User: The target is Myosin-3 from Helicobacter pylori, possibly a single domain of it: MNYGFVPQTHHAVDLIASVLSDSKYYLESLYNKASQELSDKKSDKGEKLAELFDLLFEYVKDNKFERLKEPSAYDSTCKKLYPEQNTSGKMQRVVLIGYTYDKKTTYYTIVDMGS

The starting design is a 71-residue minibinder: SLLRRAMRKRRAAARRFERDVAKANKKAARKLRKASGKKTRARLYKEHKDDLVDAVIEYQIDMFDIAKELN

Predicted complex (target, then binder):
């Protein structure tokens, strides 16, 4: 893909396919957007983005993607849904299971601690 | 009908996608015309890629929403 400019676009489908082919970058961008929107209590877009992420992750072919295991309690692989939440209680629900890329980069599991 | 409303929403989503892409391209062109230096130009190329990715994500959510209405 030429990342400078698309000089003339007659086929939006070709652009979409080109963006999606860079799965490392696309899934990272989707995760970051989901995380941002989930932390916004006024937005319902975050849950939709998380659902889309779960769907797309199942079809990714790059084996450097590894989904984290669903945690049973808040641990070092997690981050809070809202920054004001307390991590000393029982985890209420897992909102978006995280992942690693190339065993190096960790995208944390987002959890709702309830309080 | 549900099908006709879905077709209208698909067309509207495609038009929004085209507008978002055109906006991203115009913004990048303006900034790159004023830019000098390798670091600044690299940052602007990444910004453009981020804008295009965002447009694709918004389009996918629109398609996802339309599909859920038909089920």
């Amino acid at each position: 893909m030429n990342y400078g400019f698309v000089p003339q676009t007659h086929h939006a489908v070709d652009l979409i396919a080109s963006v999606l082919s860079d799965s490392k970058y696309y899934l990272e961008s989707l995760y970051n957007k989901a995380s941002q929107e989930l932390s916004d209590k006024k937005s319902d877009k975050g849950e939709k983005l998380a659902e889309l992420f779960d769907l797309l992750f199942e079809y990714v072919k790059d084996n450097k993607f590894e989904r984290l295991k669903e945690p049973s309690a808040y641990d070092s692989t997690c981050k809070k849904l809202y920054p004001e939440q307390n991590t000393s209680g029982k985890m209420q629900r897992v909102v978006l299971i995280g992942y690693t890329y190339d065993k190096k980069t960790t995208y944390y599991t987002i959890v709702d601690m309830g309080s | 009908s549900l099908l006709r409303r879905a077709m209208r929403k698909r067309r509207a989503a495609a038009r929004r996608f085209e507008r978002d892409v055109a906006k991203a391209n115009k913004k990048a062109a303006r900034k790159l015309r004023k830019a000098s230096g390798k670091k600044t130009r690299a940052r602007l190329y990444k910004e453009h890629k981020d804008d295009l990715v965002d447009a694709v994500i918004e389009y996918q959510i629109d398609m996802f929403d339309i599909a859920k209405e038909l089920n």

How does it sit on the target?

Expert: The structures are computed, and every binding outcome is inferred from them rather than measured. The binder's second helix lays Val53, Val56, Ile57 and Ile61 along a largely hydrophobic, helical surface around target Tyr26, which hydrogen bonds with binder Gln60. From the first helix, Phe17 and Val21 cover target Leu15. Salt bridges line the edges.

User: What does V56L do in the second helix?

Expert: It is predicted to weaken binding. Val56 nestles against target Ile16, Val19 and Tyr26, whereas the leucine variant has no reliable placement. The longer side chain may not fit there. The starting design remains the parent.

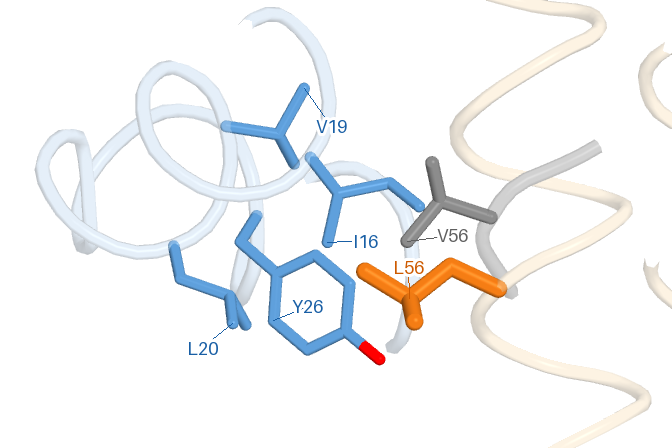
V56L is shown with the old side chain in gray, the new one in orange, and target Ile16, Val19, Leu20 and Tyr26 in blue. Here and below, any dashes link polar atoms that lie close in one sampled model; only those that persist from model to model count as bonds in the text.

User: And I57Y, next door?

Expert: This variant is a poorer predicted binder than the parent. Ile57 sits among target Tyr26, Ser29, Leu30 and Lys33. With tyrosine, the binder's position becomes uncertain, perhaps because the ring is too bulky for that space.

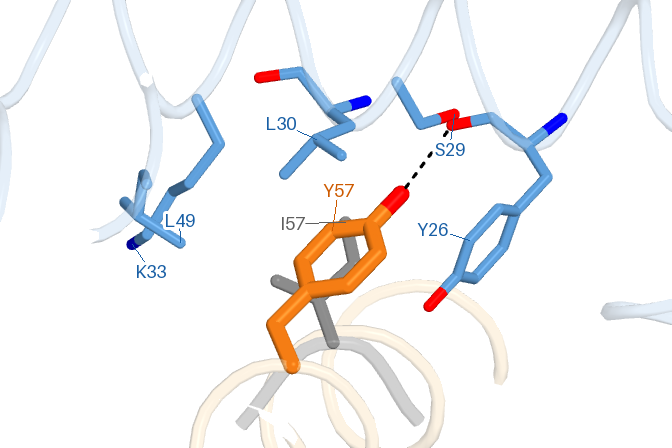
I57Y is shown with target Tyr26, Ser29, Leu30, Lys33 and Leu49.

User: What about A14L, in the first helix?

Expert: The predicted effect is strongly positive, and this becomes the parent. Ala14 has no consistent target contact, while Leu14 just grazes target Ala12, and binder Val56 gains contact with target Leu20. Leucine may help seat the helices, but these small changes hardly explain so large a gain.

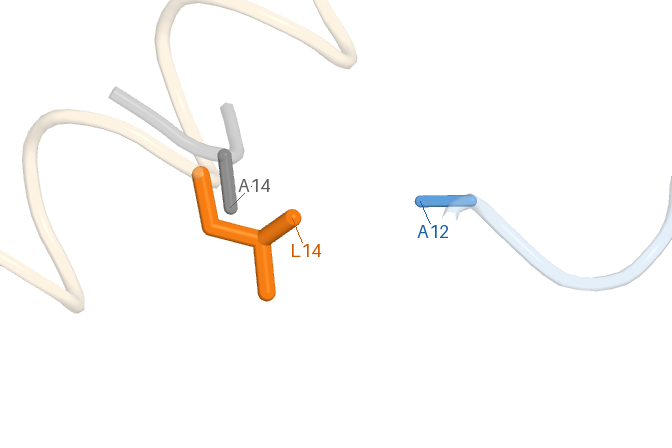
A14L is shown beside target Ala12.

User: How does Y45R+V53I fare?

Expert: It is much less likely to bind, by the model. Binder Tyr45 rests against target Phe5, while arginine finds no lasting partner. Ile53 keeps valine's contacts with target Tyr25 and Tyr26. Binder Lys46 gains a hydrogen bond to target Tyr25, but Val56 and Ile57 lose target Leu20 and Ser29, respectively. Either lost aromatic packing or crowding at position 53 could be responsible.

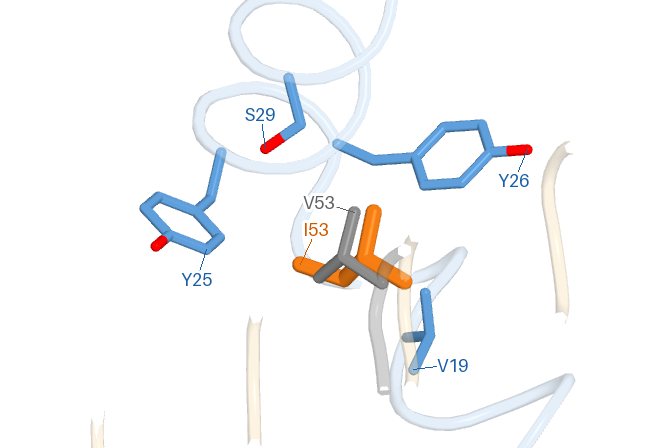
V53I is shown with target Val19, Tyr25, Tyr26 and Ser29.

User: What happens with A29M+I61E, one mutation in each helix?

Expert: The pair is predicted to destabilize the complex greatly, and no dependable arrangement emerges. Binder Ala29 has no regular target contact, but Ile61 lies against target Lys48, Leu49 and Leu52. Placing a charge beside those leucines is the likelier cause, though the mutations are not separated.

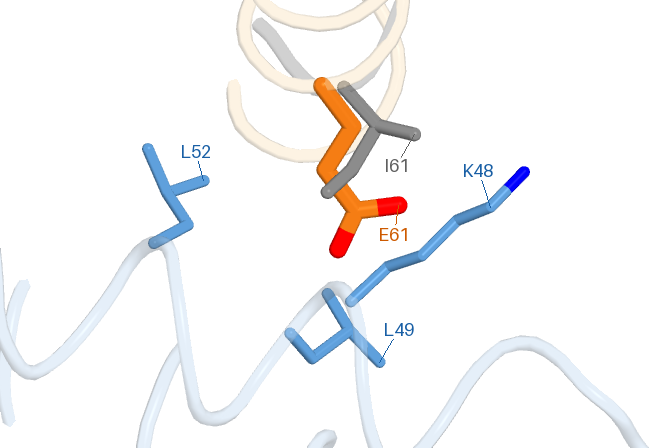
I61E is laid onto the parent's pose, with target Lys48, Leu49 and Leu52.

User: And K68N, near the binder's C-terminus?

Expert: The predicted effect is negative. Lys68 forms a salt bridge with target Glu51, which the shorter, neutral asparagine cannot replace. Binder Gln60 picks up contact with target Leu52, apparently without making up the loss.

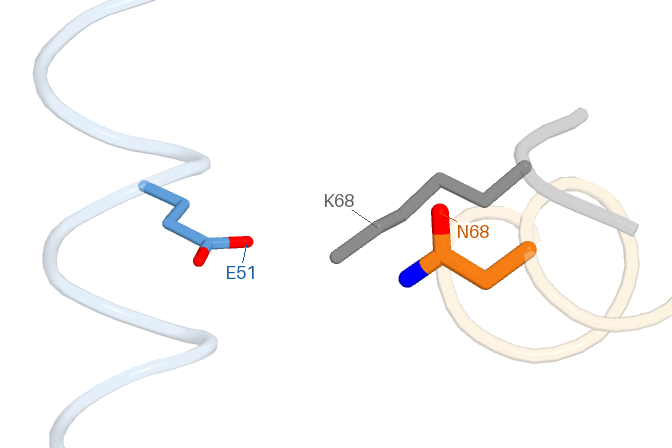
K68N is shown with target Glu51.

User: What does D50A do?

Expert: Predicted binding is about unchanged, so the parent stays. Asp50 hydrogen bonds to target Tyr25, which alanine only brushes, and binder Tyr45 loses contact with target Phe5. The hydrogen bond seems dispensable, perhaps because water can replace it.

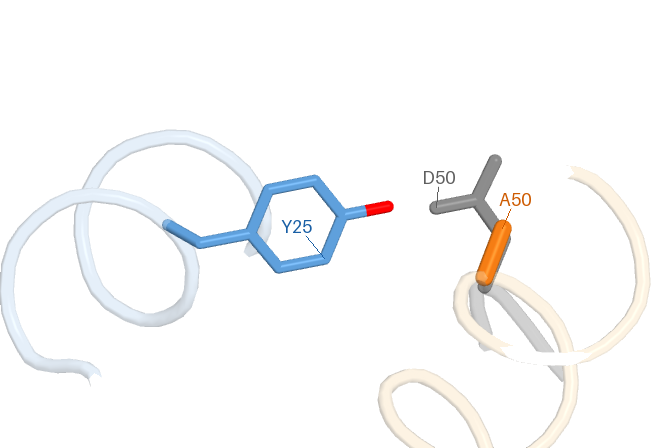
D50A is shown beside target Tyr25.

User: How about V53T+D65M?

Expert: This is a better predicted binder and becomes the parent, with Leu14 retained. Thr53 keeps target Tyr25 and Tyr26 and adds Val19. Met65 gives up aspartate's salt bridge to target Lys48 but still lies against that side chain. Binder Gln60 and Phe64 gain target Leu52, and Glu58 settles against target Lys33, while contacts with target Phe5 and Leu20 disappear. Better packing along the second helix may explain the gain, but neither mutation can be credited alone.

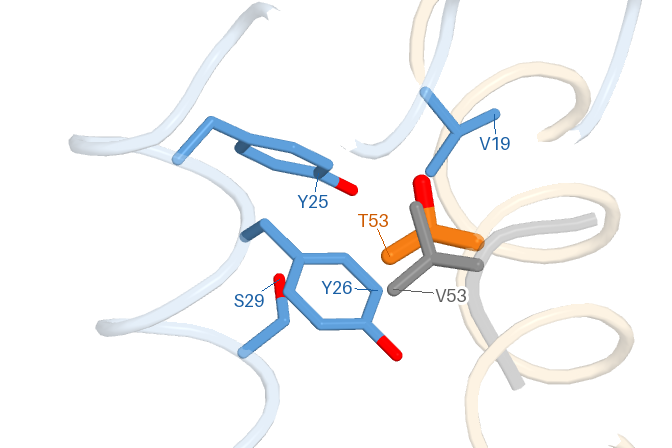
V53T is shown with target Val19, Tyr25, Tyr26 and Ser29.

User: What does Q60L do to this parent?

Expert: It is predicted to weaken binding sharply. Gln60 hydrogen bonds to target Tyr26 and touches target Leu52. Leucine cannot make that bond and only skims target Leu20 and Leu52. Binder Val56 and Ile57 also lose target Tyr26, suggesting that glutamine holds the ring in place for them.

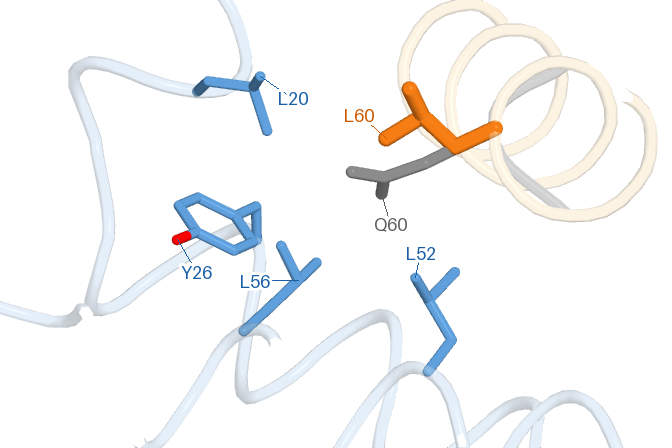
Q60L is shown with target Leu20, Tyr26, Leu52 and Leu56.

User: And Q60W+K68Q?

Expert: By the model, this variant is far less likely to bind, and it cannot be placed with confidence. The mutations remove the parent's partners for target Tyr26 and Glu51. Both losses may matter, as may tryptophan's bulk.

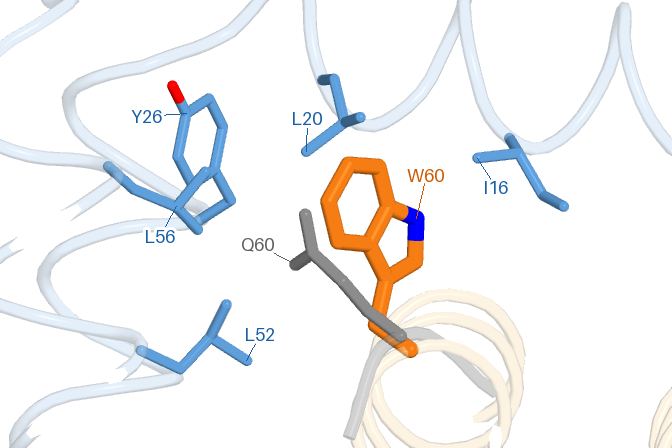
Q60W is shown with target Ile16, Leu20, Tyr26, Leu52 and Leu56.

User: How does D50W compare with the parent?

Expert: It is a poorer predicted binder. Tryptophan trades the hydrogen bond to target Tyr25 for contact with target Ser29. Since alanine loses that bond at no evident cost, the large ring is the more plausible problem.

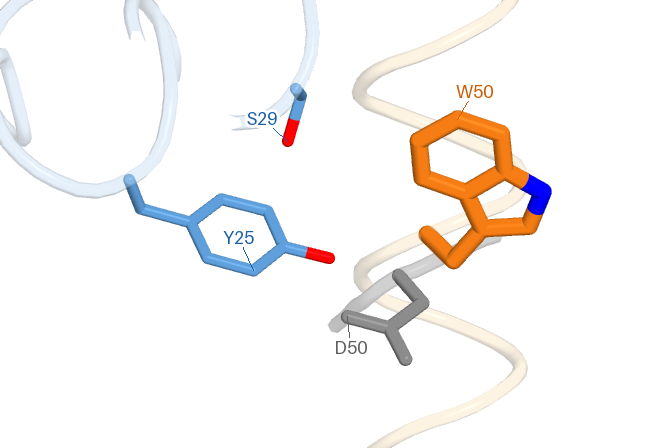
D50W is shown with target Tyr25 and Ser29.

User: What about K49V+I57D?

Expert: The predicted effect is strongly negative, with no trustworthy bound structure. In the parent, binder Lys49 pairs with target Asp22 and leans on target Tyr25. Valine cannot form that salt bridge, while Asp57 would put a charge where isoleucine meets target Tyr26 and Leu30. Either could be costly.

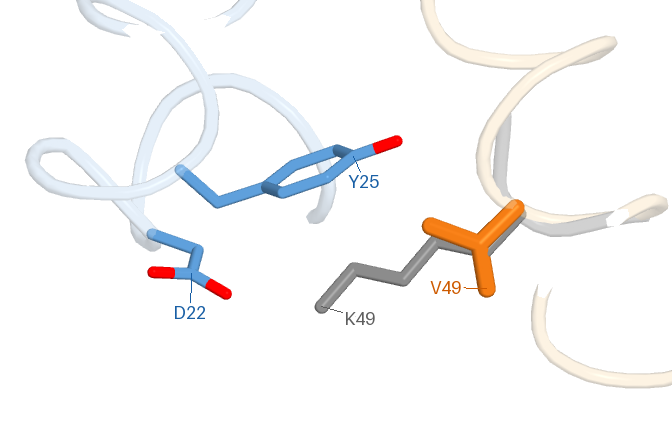
K49V is laid onto the parent's pose, with target Asp22 and Tyr25.

User: What comes of V21G+K46N?

Expert: Together they are predicted to destabilize the complex. Glycine loses valine's contact with target Leu15 and may loosen the first helix, while asparagine loses lysine's faint touch on target Tyr25. Binder Val56 regains target Leu20, seemingly too little to compensate.

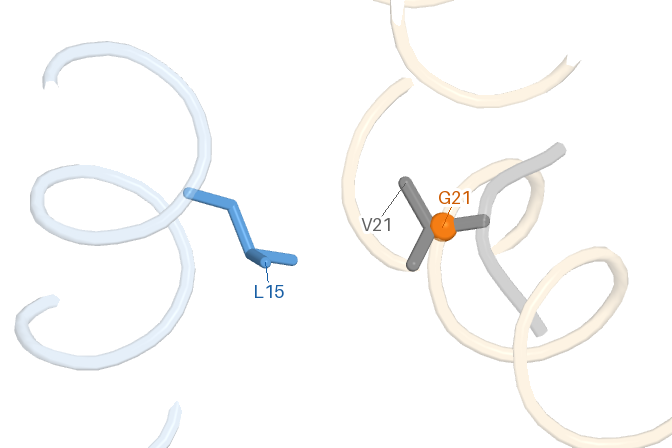
V21G is shown beside target Leu15.

User: And E58W, in the second helix?

Expert: The predicted effect is roughly neutral, and the parent keeps Glu58. Glutamate forms salt bridges with target Lys33 and Lys45. Tryptophan instead spreads across target Lys33, Glu37, Lys45 and Leu49, so broad packing appears to offset the lost charge pairing.

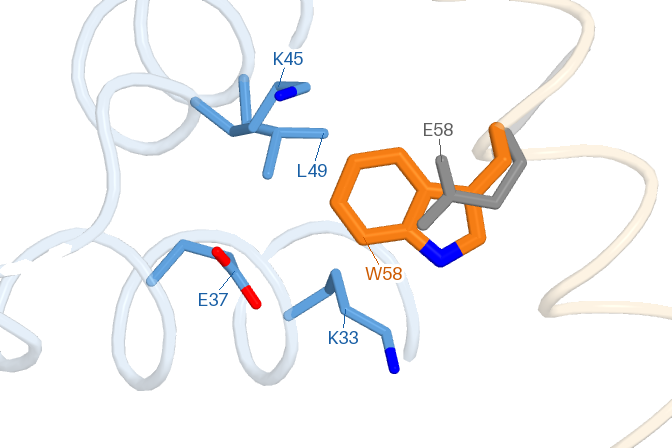
E58W is shown with target Lys33, Glu37, Lys45 and Leu49.

User: What about E58I at the same position?

Expert: That is a far poorer predicted binder. Isoleucine loses the salt bridges and scarcely reaches target Lys33. It probably suffers because it offers neither glutamate's charge nor tryptophan's reach.

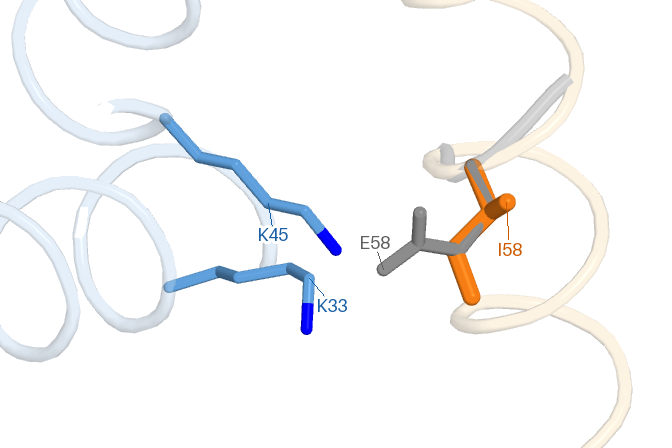
E58I is shown with target Lys33 and Lys45.

User: How does T53M fare?

Expert: It is predicted to weaken binding greatly. Methionine keeps threonine's contacts with target Val19, Tyr25 and Tyr26 and adds Ser29. However, binder Val56 loses target Tyr26, and target Lys33 loses both its salt bridge to binder Asp54 and its packing with binder Glu58. The longer side chain may wedge the helix away.

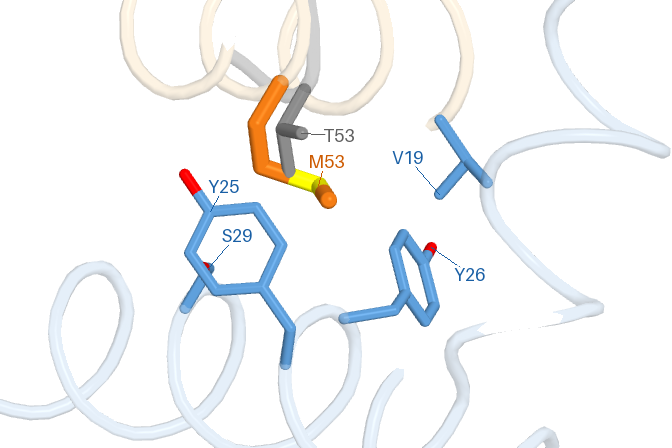
T53M is shown with target Val19, Tyr25, Tyr26 and Ser29.

User: And T53V+I61L?

Expert: The pair is predicted to strengthen binding and is carried forward. The restored Val53 touches the same target residues as threonine. Leu61 keeps target Lys48 and Leu49 and exchanges target Leu52 for Lys45, while binder Gln60 gains target Leu56. Leucine's shape or valine's nonpolar surface may improve the fit, but their effects are not separated.

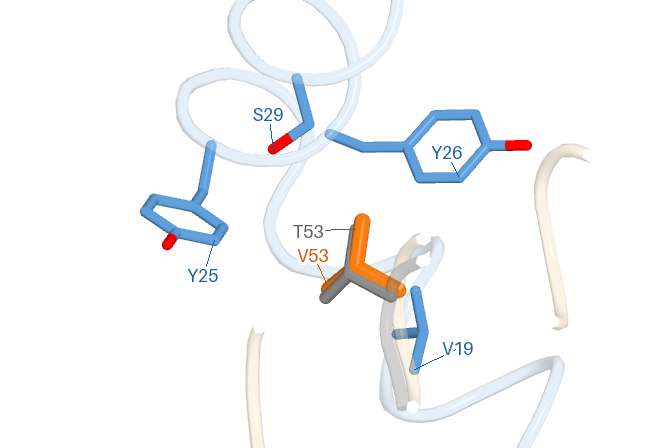
T53V is shown with target Val19, Tyr25, Tyr26 and Ser29.

User: Which design is best overall?

Expert: The one carrying A14L+I61L+D65M is a far better predicted binder than the start, with a confidently modelled interface. Its sequence is: SLLRRAMRKRRAALRRFERDVAKANKKAARKLRKASGKKTRARLYKEHKDDLVDAVIEYQLDMFMIAKELN

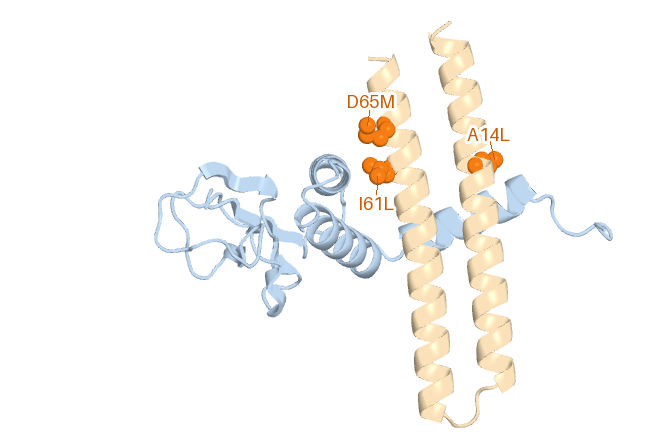
The final complex shows the target in pale blue and the binder in pale orange, with Leu14, Leu61 and Met65 as orange spheres.

User: What does this target want from a binder?

Expert: The predictions favor a closely fitted core around target Tyr26, made of a compact valine or threonine at binder position 53, Val56, Ile57 and a hydrogen-bonding Gln60. On the first helix, they favor Leu14, alongside Phe17 and Val21 covering the patch around target Leu15. Binder Leu61, Phe64 and Met65 extend the nonpolar face toward target Lys48, Leu49 and Leu52, although support for Leu61 and Met65 comes only from paired mutations.

At the edges, they favor binder Lys68 opposite target Glu51, and either glutamate or a broad tryptophan at position 58 facing target Lys33 and Lys45. Binder position 50 accepts aspartate or alanine.

They disfavor extra bulk at binder positions 50, 53, 56 and 57, leucine at 60 and isoleucine at 58. Less directly, the paired mutations argue against acidic residues at 57 or 61 and glycine at 21.